The binder, a nanobody, covers a face of its target where a strand surface bearing aromatic and greasy side chains meets loops rich in charge. The target is a DUF2188 domain-containing protein from Alphaproteobacteria, and the sequence shown may be one domain of it. Every pose and ranking described here was computed; none was measured in an assay. Residues are numbered sequentially along each chain.

Target sequence: MQLEDSEMAQKGQHVVPSGGKWAVRRSGAERASGVFSTQEEAVSRARELAKTQGTELYIHGRDGRIRERSSYGKDPYPPKG

Starting nanobody: QVQLQESGGGLVQAGGSLRLSCAKSGRTSRIFSMGWFRQAPGKEREFVAAIMFGIGAENYADSVKGRFTILRDKGMNTAYLQMNSLEPEDTAVYYCAAIRGLRGYGGEYDFWGQGTQVTVSS

Predicted starting complex, target first:
């Protein structure tokens, strides 16, 4: 079992509830990339970012659970050394 | 195996405050987020607050926003729920829960505590 290739395993773009609106946040960032009135707007923006960066898109429910996940990356699994 | 244990519950007068703690123990596992839920008699369990460590985000149920604050103690692997301006409708059993790292398509609360009773008298 590989010890780890996912220390920062939650890299990607996250759509999270934010005070009745929806925020896009990148893993590891302290600030939202944007806040939107509808989930659809936030998802559209987050998807574009995830595609550009070749990472994952995570759509959270209001309770913090992940309701949907999409992958646009073919890296880093497995790592190329 | 991560195990979660809540503490800090009790009886408090309306307008008062309590701080709940959720201690993580057992073998080390990465935790993506921790959350607090509550269940009042005769009601469905409901979300209260969550903190997502990996992305620095917090969210609160509308009913507690501005009154409750979720906090963490990184050095002790403990999360807290600071509850201020408590009202009788906050009476419930409060549970902490955790989502481990998202590798492998998780994203569900896999670990739950036993619950701690909070009773707010008028």
């Amino acid at each position: 079992m590989q010890l780890e290739d996912s220390e920062m395993a939650q890299k990607g773009q996250h759509v999270v509830p934010s005070g009745g609106k929806w925020a896009v946040r990148r893993s590891g960032a302290e600030r939202a990339s944007g806040v939107f009135s509808t989930q659809e707007e936030a998802v559209s923006r987050a998807r574009e970012l995830a595609k550009t960066q070749g990472t994952e898109l995570y759509i959270h429910g209001r309770d913090g659970r992940i309701r949907e996940r999409s992958s646009y990356g073919k890296d880093p699994y497995p790592p190329k050394g | 195996q991560v195990q979660l244990q809540e503490s800090g519950g009790g009886l408090v007068q309306a307008g008062g405050s309590l701080r709940l703690s959720c201690a993580k123990s057992g073998r080390t596992s990465r935790i993506f987020s921790m959350g607090w839920f509550r269940q009042a008699p005769g009601k469905e369990r409901e979300f209260v607050a969550a903190i997502m460590f990996g992305i620095g985000a917090e969210n609160y149920a509308d009913s507690v926003k501005g009154r409750f604050t979720i906090l963490r103690d990184k050095g002790m692997n403990t999360a807290y729920l600071q509850m201020n301006s408590l009202e009788p409708e906050d009476t419930a059993v409060y549970y902490c829960a955790a989502i481990r790292g998202l590798r492998g398509y998780g994203g569900e609360y896999d670990f739950w505590g036993q619950g701690t009773q909070v009773t707010v008298s008028s």

In the starting model, target His14, Tyr58 and His60 offered rings on the strands, with Ile66 nearby. Acidic Glu4 and Asp5 lay to one side, and Arg62, Asp63 and Arg65 to another. The binder's CDR3 supplied Leu102 to Tyr58 and Ile66, Arg103 to the acids, and Glu108 and Tyr109 to Arg65. Its CDR2 ran along target Arg25 and Gly28, making backbone hydrogen bonds. This design was the first incumbent.

### Step 1: A57L + L102F

Binder Ala57, in CDR2, only grazed target Arg25. Leu102, in CDR3, packed against target Tyr58 and Ile66. Both changes enlarged a greasy side chain.

The pair was inferior by the score, and the incumbent stayed. The prediction settled on no reliable pose, so contacts cannot explain the result; crowding is one possibility, at either position.

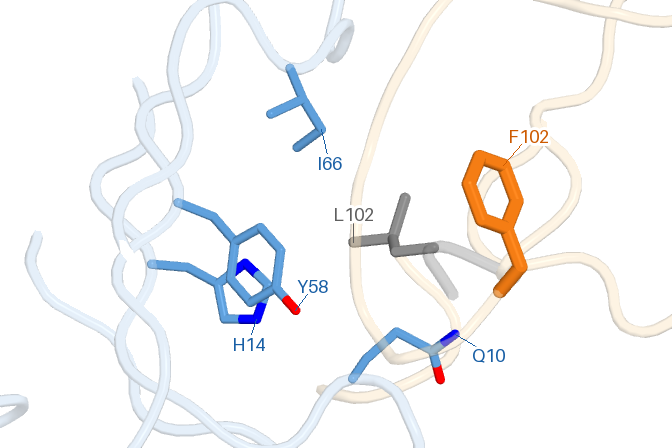
L102F in close-up, with the variant laid onto the earlier design's pose: old side chain gray, new one orange, and target Gln10, His14, Tyr58 and Ile66 blue. In every panel, a dashed line is a polar contact in that particular model; some don't hold up in repeat predictions, and the text doesn't count them.

### Step 2: A50G + G56L

Both positions are in CDR2. Ala50 lightly touched target Asp63, while Gly56 made a backbone hydrogen bond to Arg25.

Together the changes were predicted to be damaging, and the incumbent was kept. With no trustworthy pose for the variant, neither the fate of the Arg25 bond nor the share of each change can be read.

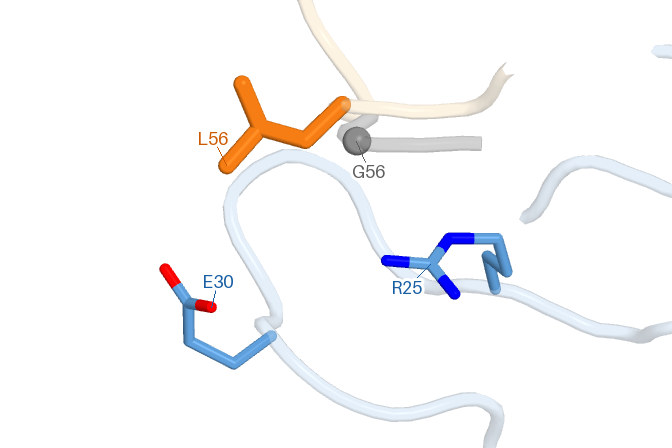
G56L in close-up, with target Arg25 and Glu30.

### Step 3: R30S

Arg30, in CDR1, hydrogen-bonded to target Ser6 and packed on Glu7. Serine is shorter and uncharged.

The change was tolerated: the score hardly moved, and the incumbent stayed. Ser30 kept only a faint touch on Ser6. The pose shifted, costing Phe32, Phe37 and Phe47 some packing on His60, Asp63 and Arg62, while binder Tyr105 gained packing and a backbone hydrogen bond at Gly64. These gains may have offset the losses.

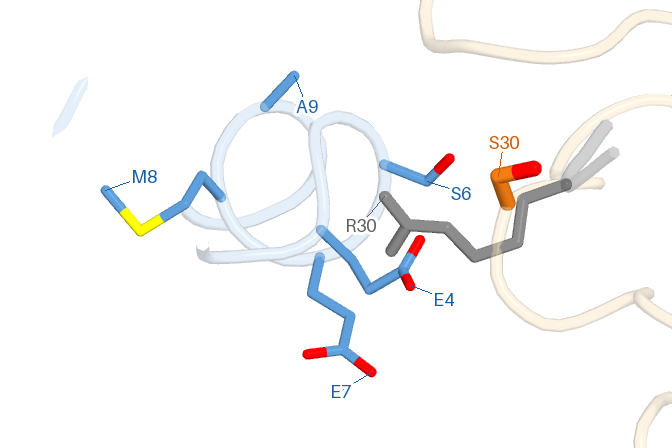
R30S in close-up, with target Glu4, Ser6, Glu7, Met8 and Ala9.

### Step 4: G54N + A57G + N59D + R103L

Three changes fell in CDR2. Gly54 paired backbone to backbone with target Gly28, Ala57 grazed Arg25, and Asn59 packed on Pro17 while its side chain hydrogen-bonded to the backbone of Arg62. In CDR3, Arg103 formed salt bridges with Glu4 and Asp5.

The set was inferior by the score and was not carried forward. No firm pose emerged. Removing Arg103's positive charge beside two acids is a plausible cost, but the four changes cannot be separated.

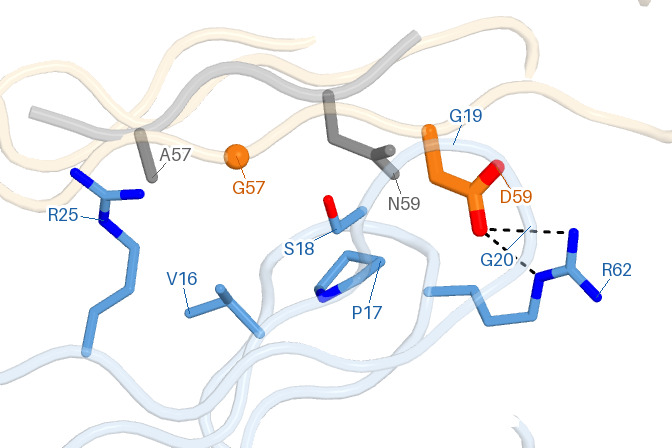
N59D and A57G in close-up, with target Val16, Pro17, Ser18, Gly19, Gly20, Arg25 and Arg62.

### Step 5: L102V + Y109R

Both residues are in CDR3. Leu102 packed on target Tyr58 and Ile66; Tyr109 packed on Arg65, and its side chain hydrogen-bonded to the backbone of Asp63.

This pair was predicted to be severely damaging, so the incumbent stood. The variant had no dependable pose. Placing an arginine near target Arg65 would bring like charges together, a likely problem, though valine's smaller bulk may also have mattered.

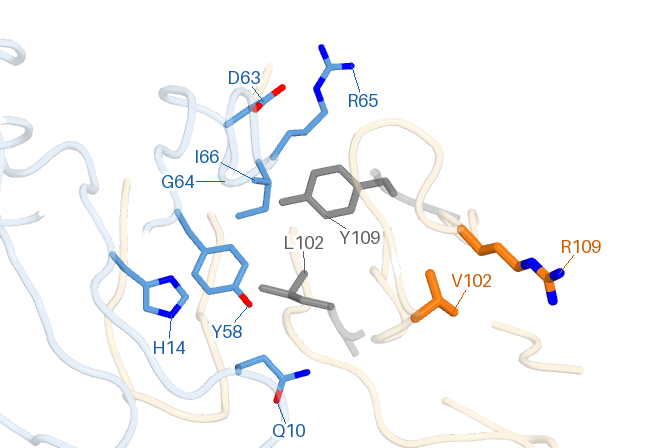
L102V and Y109R in close-up, with the variant laid onto the earlier design's pose and target Gln10, His14, Tyr58, Asp63, Gly64, Arg65 and Ile66 shown.

### Step 6: G54S + G56A + G101N + L102Q

Gly54 and Gly56, in CDR2, made backbone hydrogen bonds to target Gly28 and Arg25. In CDR3, Gly101 had no lasting contact, and Leu102 packed on Tyr58 and Ile66.

As a group the changes were tolerated, with a score about level with the incumbent, which stayed. Ser54 kept the Gly28 bond, but Ala56 only brushed Arg25, and Gln102 exchanged its greasy packing for a faint touch on Arg69. Phe37 lost Asp63, while Ile99 gained packing on Arg65, perhaps part of the compensation.

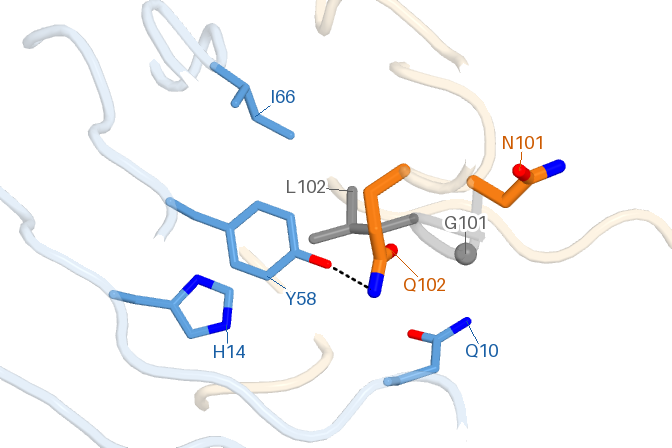
L102Q and G101N in close-up, with target Gln10, His14, Tyr58 and Ile66.

### Step 7: Y105F + Y109K

Tyr105, in CDR3, merely grazed target Arg69. Tyr109 packed on Arg65 and hydrogen-bonded through its side chain to Asp63's backbone.

The pair was far inferior by the score, and the incumbent remained. No clear pose was found. Lysine, like arginine before it, would put positive charge near Arg65; the contribution of Y105F is unknown.

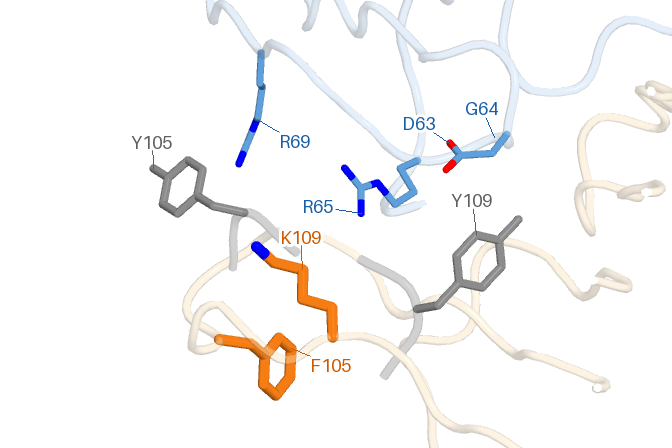
Y105F and Y109K in close-up, with the variant laid onto the earlier design's pose and target Asp63, Gly64, Arg65 and Arg69 shown.

### Step 8: G107P

Gly107, in CDR3, paired backbone to backbone with target Ile66. This was the only change.

It was predicted to be highly damaging and was dropped. Although the variant's pose was unreliable, proline's rigid ring and missing backbone N–H suit such pairing poorly, which probably contributed.

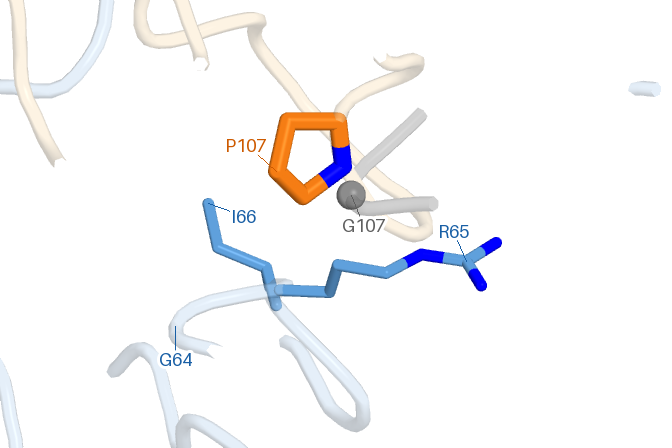
G107P in close-up, with target Gly64, Arg65 and Ile66.

### Step 9: G56Y + G104D

Gly56, in CDR2, made its backbone hydrogen bond to target Arg25. Gly104, in CDR3, had no steady contact.

The pair was superior by the score and became the new incumbent. Tyr56 kept the Arg25 bond and laid new packing over Gly28, Ala29 and Glu30. Asp104 still had no steady partner, and Phe37 lost Asp63 as the pose shifted. The tyrosine's added contact surface is the likelier source of the gain, although the two changes were not separated.

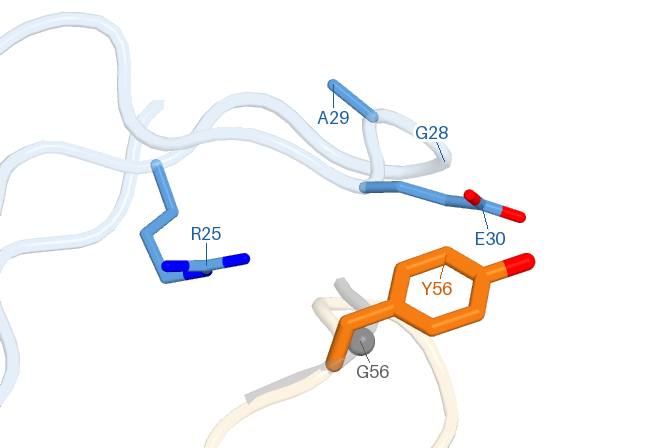
G56Y in close-up, with target Arg25, Gly28, Ala29 and Glu30.

### Step 10: E108M

Glu108, in CDR3, packed on target Arg65 and formed a salt bridge with it. Methionine offers length without charge.

Alone, the change was predicted to be strongly damaging, and the incumbent held. The model gave no settled pose, but losing the negative charge opposite Arg65 is a reasonable explanation.

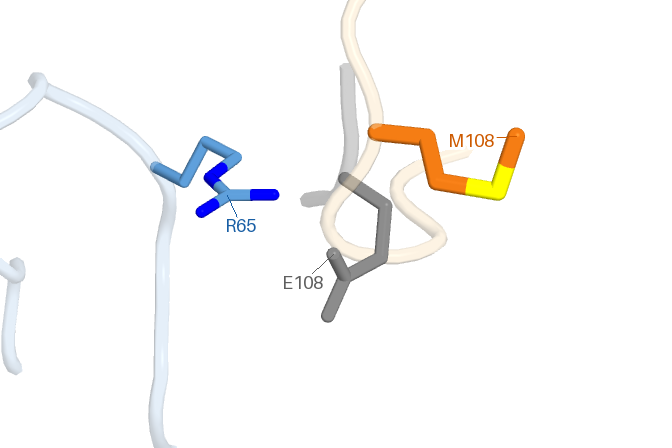
E108M in close-up, with target Arg65.

### Step 11: I99M

Ile99, in CDR3, lightly touched target Gly64 and Arg65. Methionine is also greasy, but longer and more flexible.

The change was predicted to be advantageous and was carried forward in a new incumbent. Met99 showed the same light touches, so the contacts do not explain the improvement.

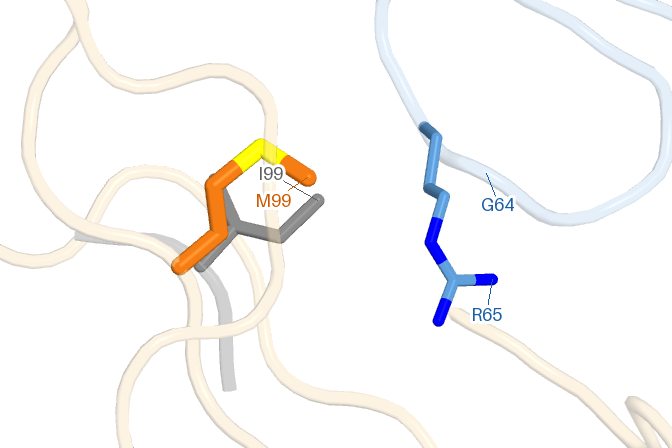
I99M in close-up, with target Gly64 and Arg65.

### Step 12: Y109K

In this incumbent Tyr109 packed on target Gly64 and Arg65. Here its replacement by lysine was tried alone.

The variant was far inferior by the score, and the incumbent stayed. Lys109 had no steady contact. The pose moved, Gly107 lost its backbone bond to Ile66, and Glu108 lost its salt bridge with Arg65. New packing by Met52 on His60 and Gly64, and by Ala57 on Val16, did not make up for this. Repulsion between Lys109 and Arg65 is a likely cause.

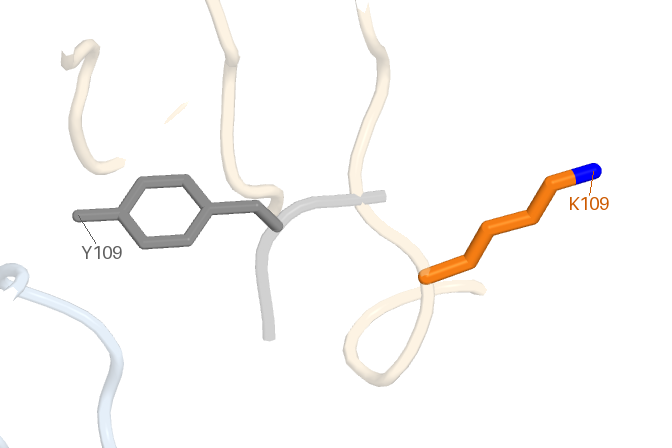
Y109K in close-up, with the old binder laid onto the new pose; no target residue is close enough to be drawn.

### Step 13: N59D + G107S

Asn59, in CDR2, packed on target Pro17 and used its side chain to hydrogen-bond to Arg62's backbone. Gly107, in CDR3, kept its backbone pairing with Ile66.

Together the changes were predicted to be very damaging and were not kept. Asp59 packed on Pro17 and Arg62 but lost the hydrogen bond. Ser107 packed on Ile66 and reached its backbone through the side chain, in place of the backbone pairing. Met99 gained packing on Arg65. The lost hydrogen bonds may explain the drop, but its split between the two positions is unknown.

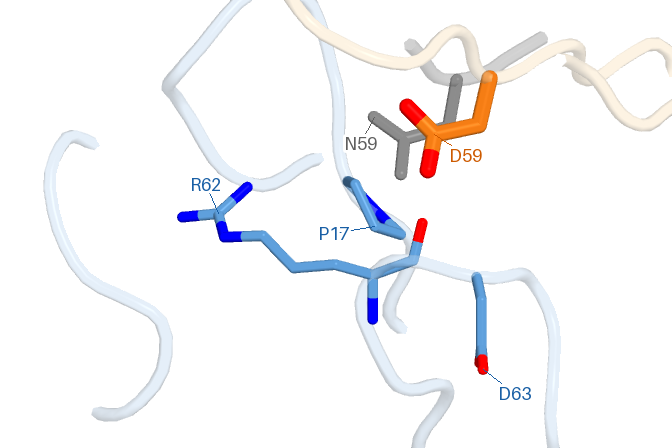
N59D in close-up, with target Pro17, Arg62 and Asp63.

### Step 14: I55V + Y105A

Ile55, in CDR2, packed on target His14 and made a backbone hydrogen bond to Arg25. Tyr105, in CDR3, slightly touched Arg69.

The pair was tolerated, scoring about the same, and the incumbent stayed. Val55 preserved both contacts, as its similar greasy character would suggest. Ala105 touched nothing steadily. Met52 and Ala57 gained packing on His60 and Val16.

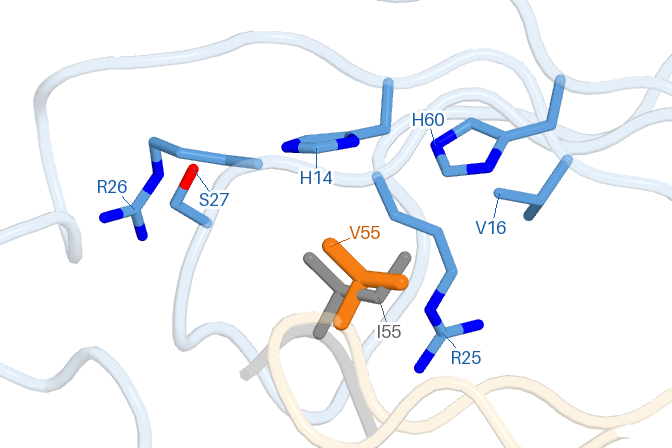
I55V in close-up, with target His14, Val16, Arg25, Arg26, Ser27 and His60.

### Step 15: F32V + G54V + L102I + E108R

Phe32, in CDR1, packed on target His14 and His60; Gly54, in CDR2, paired with Gly28's backbone. In CDR3, Leu102 packed on Tyr58 and Ile66, and Glu108 held Arg65 by packing and a salt bridge.

The set was far inferior by the score, leaving the incumbent in place. Val32 moved to Glu7, and Arg108 found no steady contact. Tyr109 lost Arg65, Gly107 lost Ile66, and binder Lys65 came near like-charged Arg62. Yet Val54 kept its backbone bond and packed on Glu7 and Ser27, and Ile102 packed on Gln10, Tyr58 and Ile66. Reversed charge at position 108 is a probable contributor, not an isolated cause.

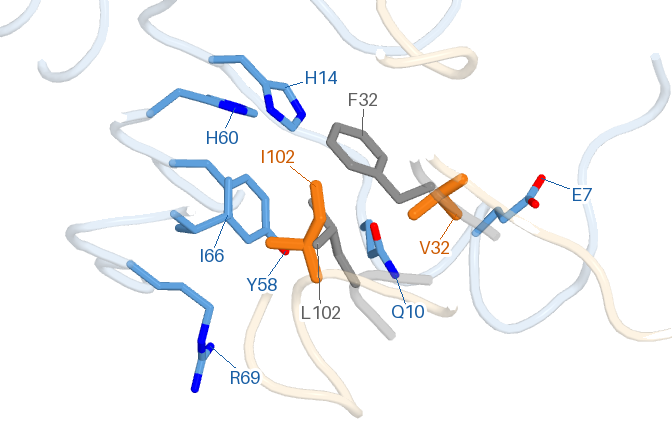
L102I and F32V in close-up, with target Glu7, Gln10, His14, Tyr58, His60, Ile66 and Arg69.

### Step 16: R30S + M52L + A57T + G101L

Arg30, in CDR1, and Gly101, in CDR3, had no steady contacts in this incumbent. In CDR2, Met52 brushed target Val16 and His60, and Ala57 brushed Val16 and Arg25.

The combination was superior by the score, and all four changes passed into the new incumbent. Leu52 packed on His60 and Gly64; Thr57 packed on Val16 and hydrogen-bonded to Arg25; Leu101 packed on Tyr58 and Ile66, as Leu102 let go of Tyr58. Ile55 gained packing on Val16 and Arg25. Ser30 remained without a steady contact. Better greasy contact probably helped, but no single change can be credited.

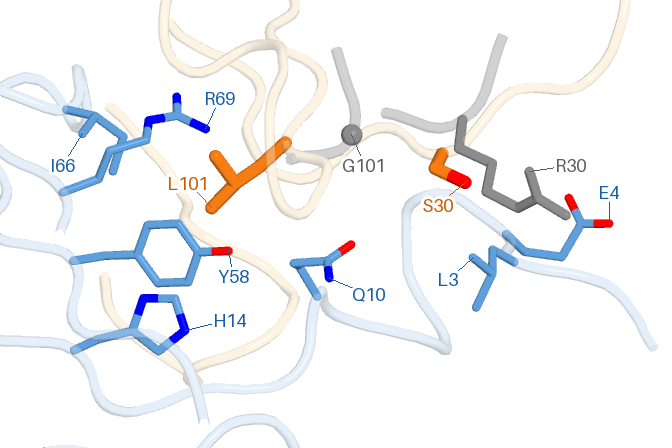
G101L and R30S in close-up, with target Leu3, Glu4, Gln10, His14, Tyr58, Ile66 and Arg69.

### Step 17: F32I + M99S

Phe32, in CDR1, packed on target His14 and His60. Met99, in CDR3, packed on Gly64.

The pair was predicted to be severely damaging, and the incumbent stayed. No credible pose was returned. Isoleucine lacks the aromatic ring that faced the two histidines, and serine is small and polar; either loss could have contributed.

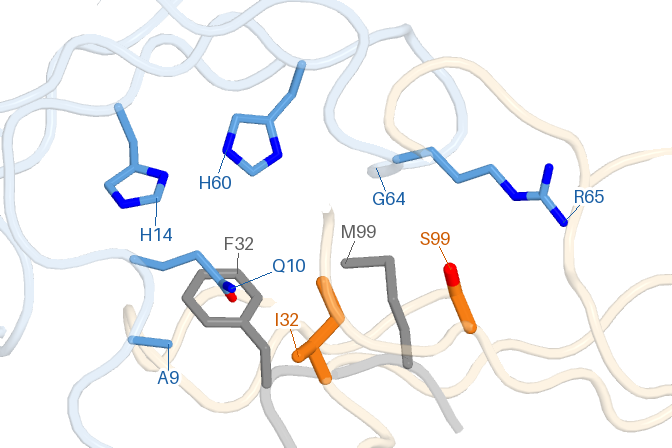
F32I and M99S in close-up, with target Ala9, Gln10, His14, His60, Gly64 and Arg65.

### Step 18: D104S

Asp104, in CDR3, lightly touched target Arg69. Serine removes its negative charge.

The change was tolerated, with almost no movement in the score, and the incumbent was retained. Ser104 made the same light touch, which suggests that the charge mattered little here.

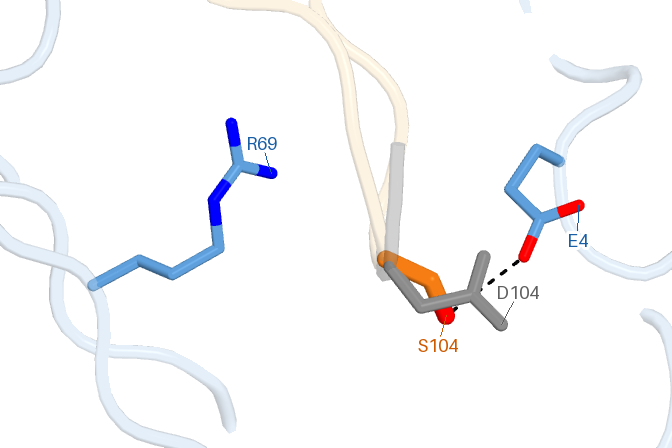
D104S in close-up, with target Glu4 and Arg69.

### The final design

The best design was therefore the incumbent from step 16, carrying G56Y, G104D, I99M, R30S, M52L, A57T and G101L. It was predicted to be far superior to the start, with moderate confidence in its modelled interface.

Final nanobody: QVQLQESGGGLVQAGGSLRLSCAKSGRTSSIFSMGWFRQAPGKEREFVAAILFGIYTENYADSVKGRFTILRDKGMNTAYLQMNSLEPEDTAVYYCAAMRLLRDYGGEYDFWGQGTQVTVSS

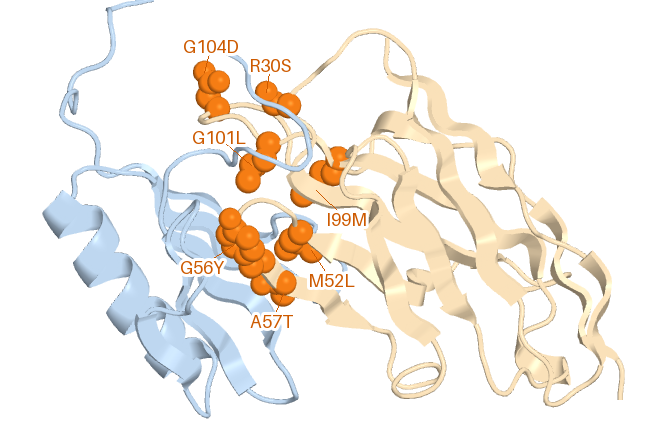
The whole final complex, with the target pale blue, the binder pale orange, and the side chains that differ from the start as orange spheres.

### What this target wants from a binder

The predictions favored a CDR3 that meets Arg65 with negative charge and an aromatic ring. Glu108 was best left alone: methionine failed there by itself, and arginine failed in company. Tyr109 also deserves keeping, since lysine alone was strongly damaging and both tested pairs with a positive residue there did badly. Position 107 favored glycine, whose backbone pairs with Ile66; proline was clearly disfavored, and serine failed only alongside N59D.

Around Tyr58 and Ile66, greasy contact from CDR3 appears useful. Leu101 came to supply it in a successful group, while position 102 gave mixed results and even accepted glutamine within one tolerated set. Methionine was favored at position 99, for reasons the contacts leave open.

In CDR2, a tyrosine at position 56 could cover Gly28 to Glu30, while leucine at 52 and threonine at 57 suited the surface around His60, Val16 and Arg25, always with the caveat that these arrived in groups. Valine could stand in for Ile55. An aromatic residue at position 32 is a sensible match for His14 and His60, as both aliphatic replacements sat in failed sets. Positions 30 and 104 were forgiving.

Above all, the predictions advise against adding positive charge beside Arg65 or disrupting the backbone pairing at Ile66.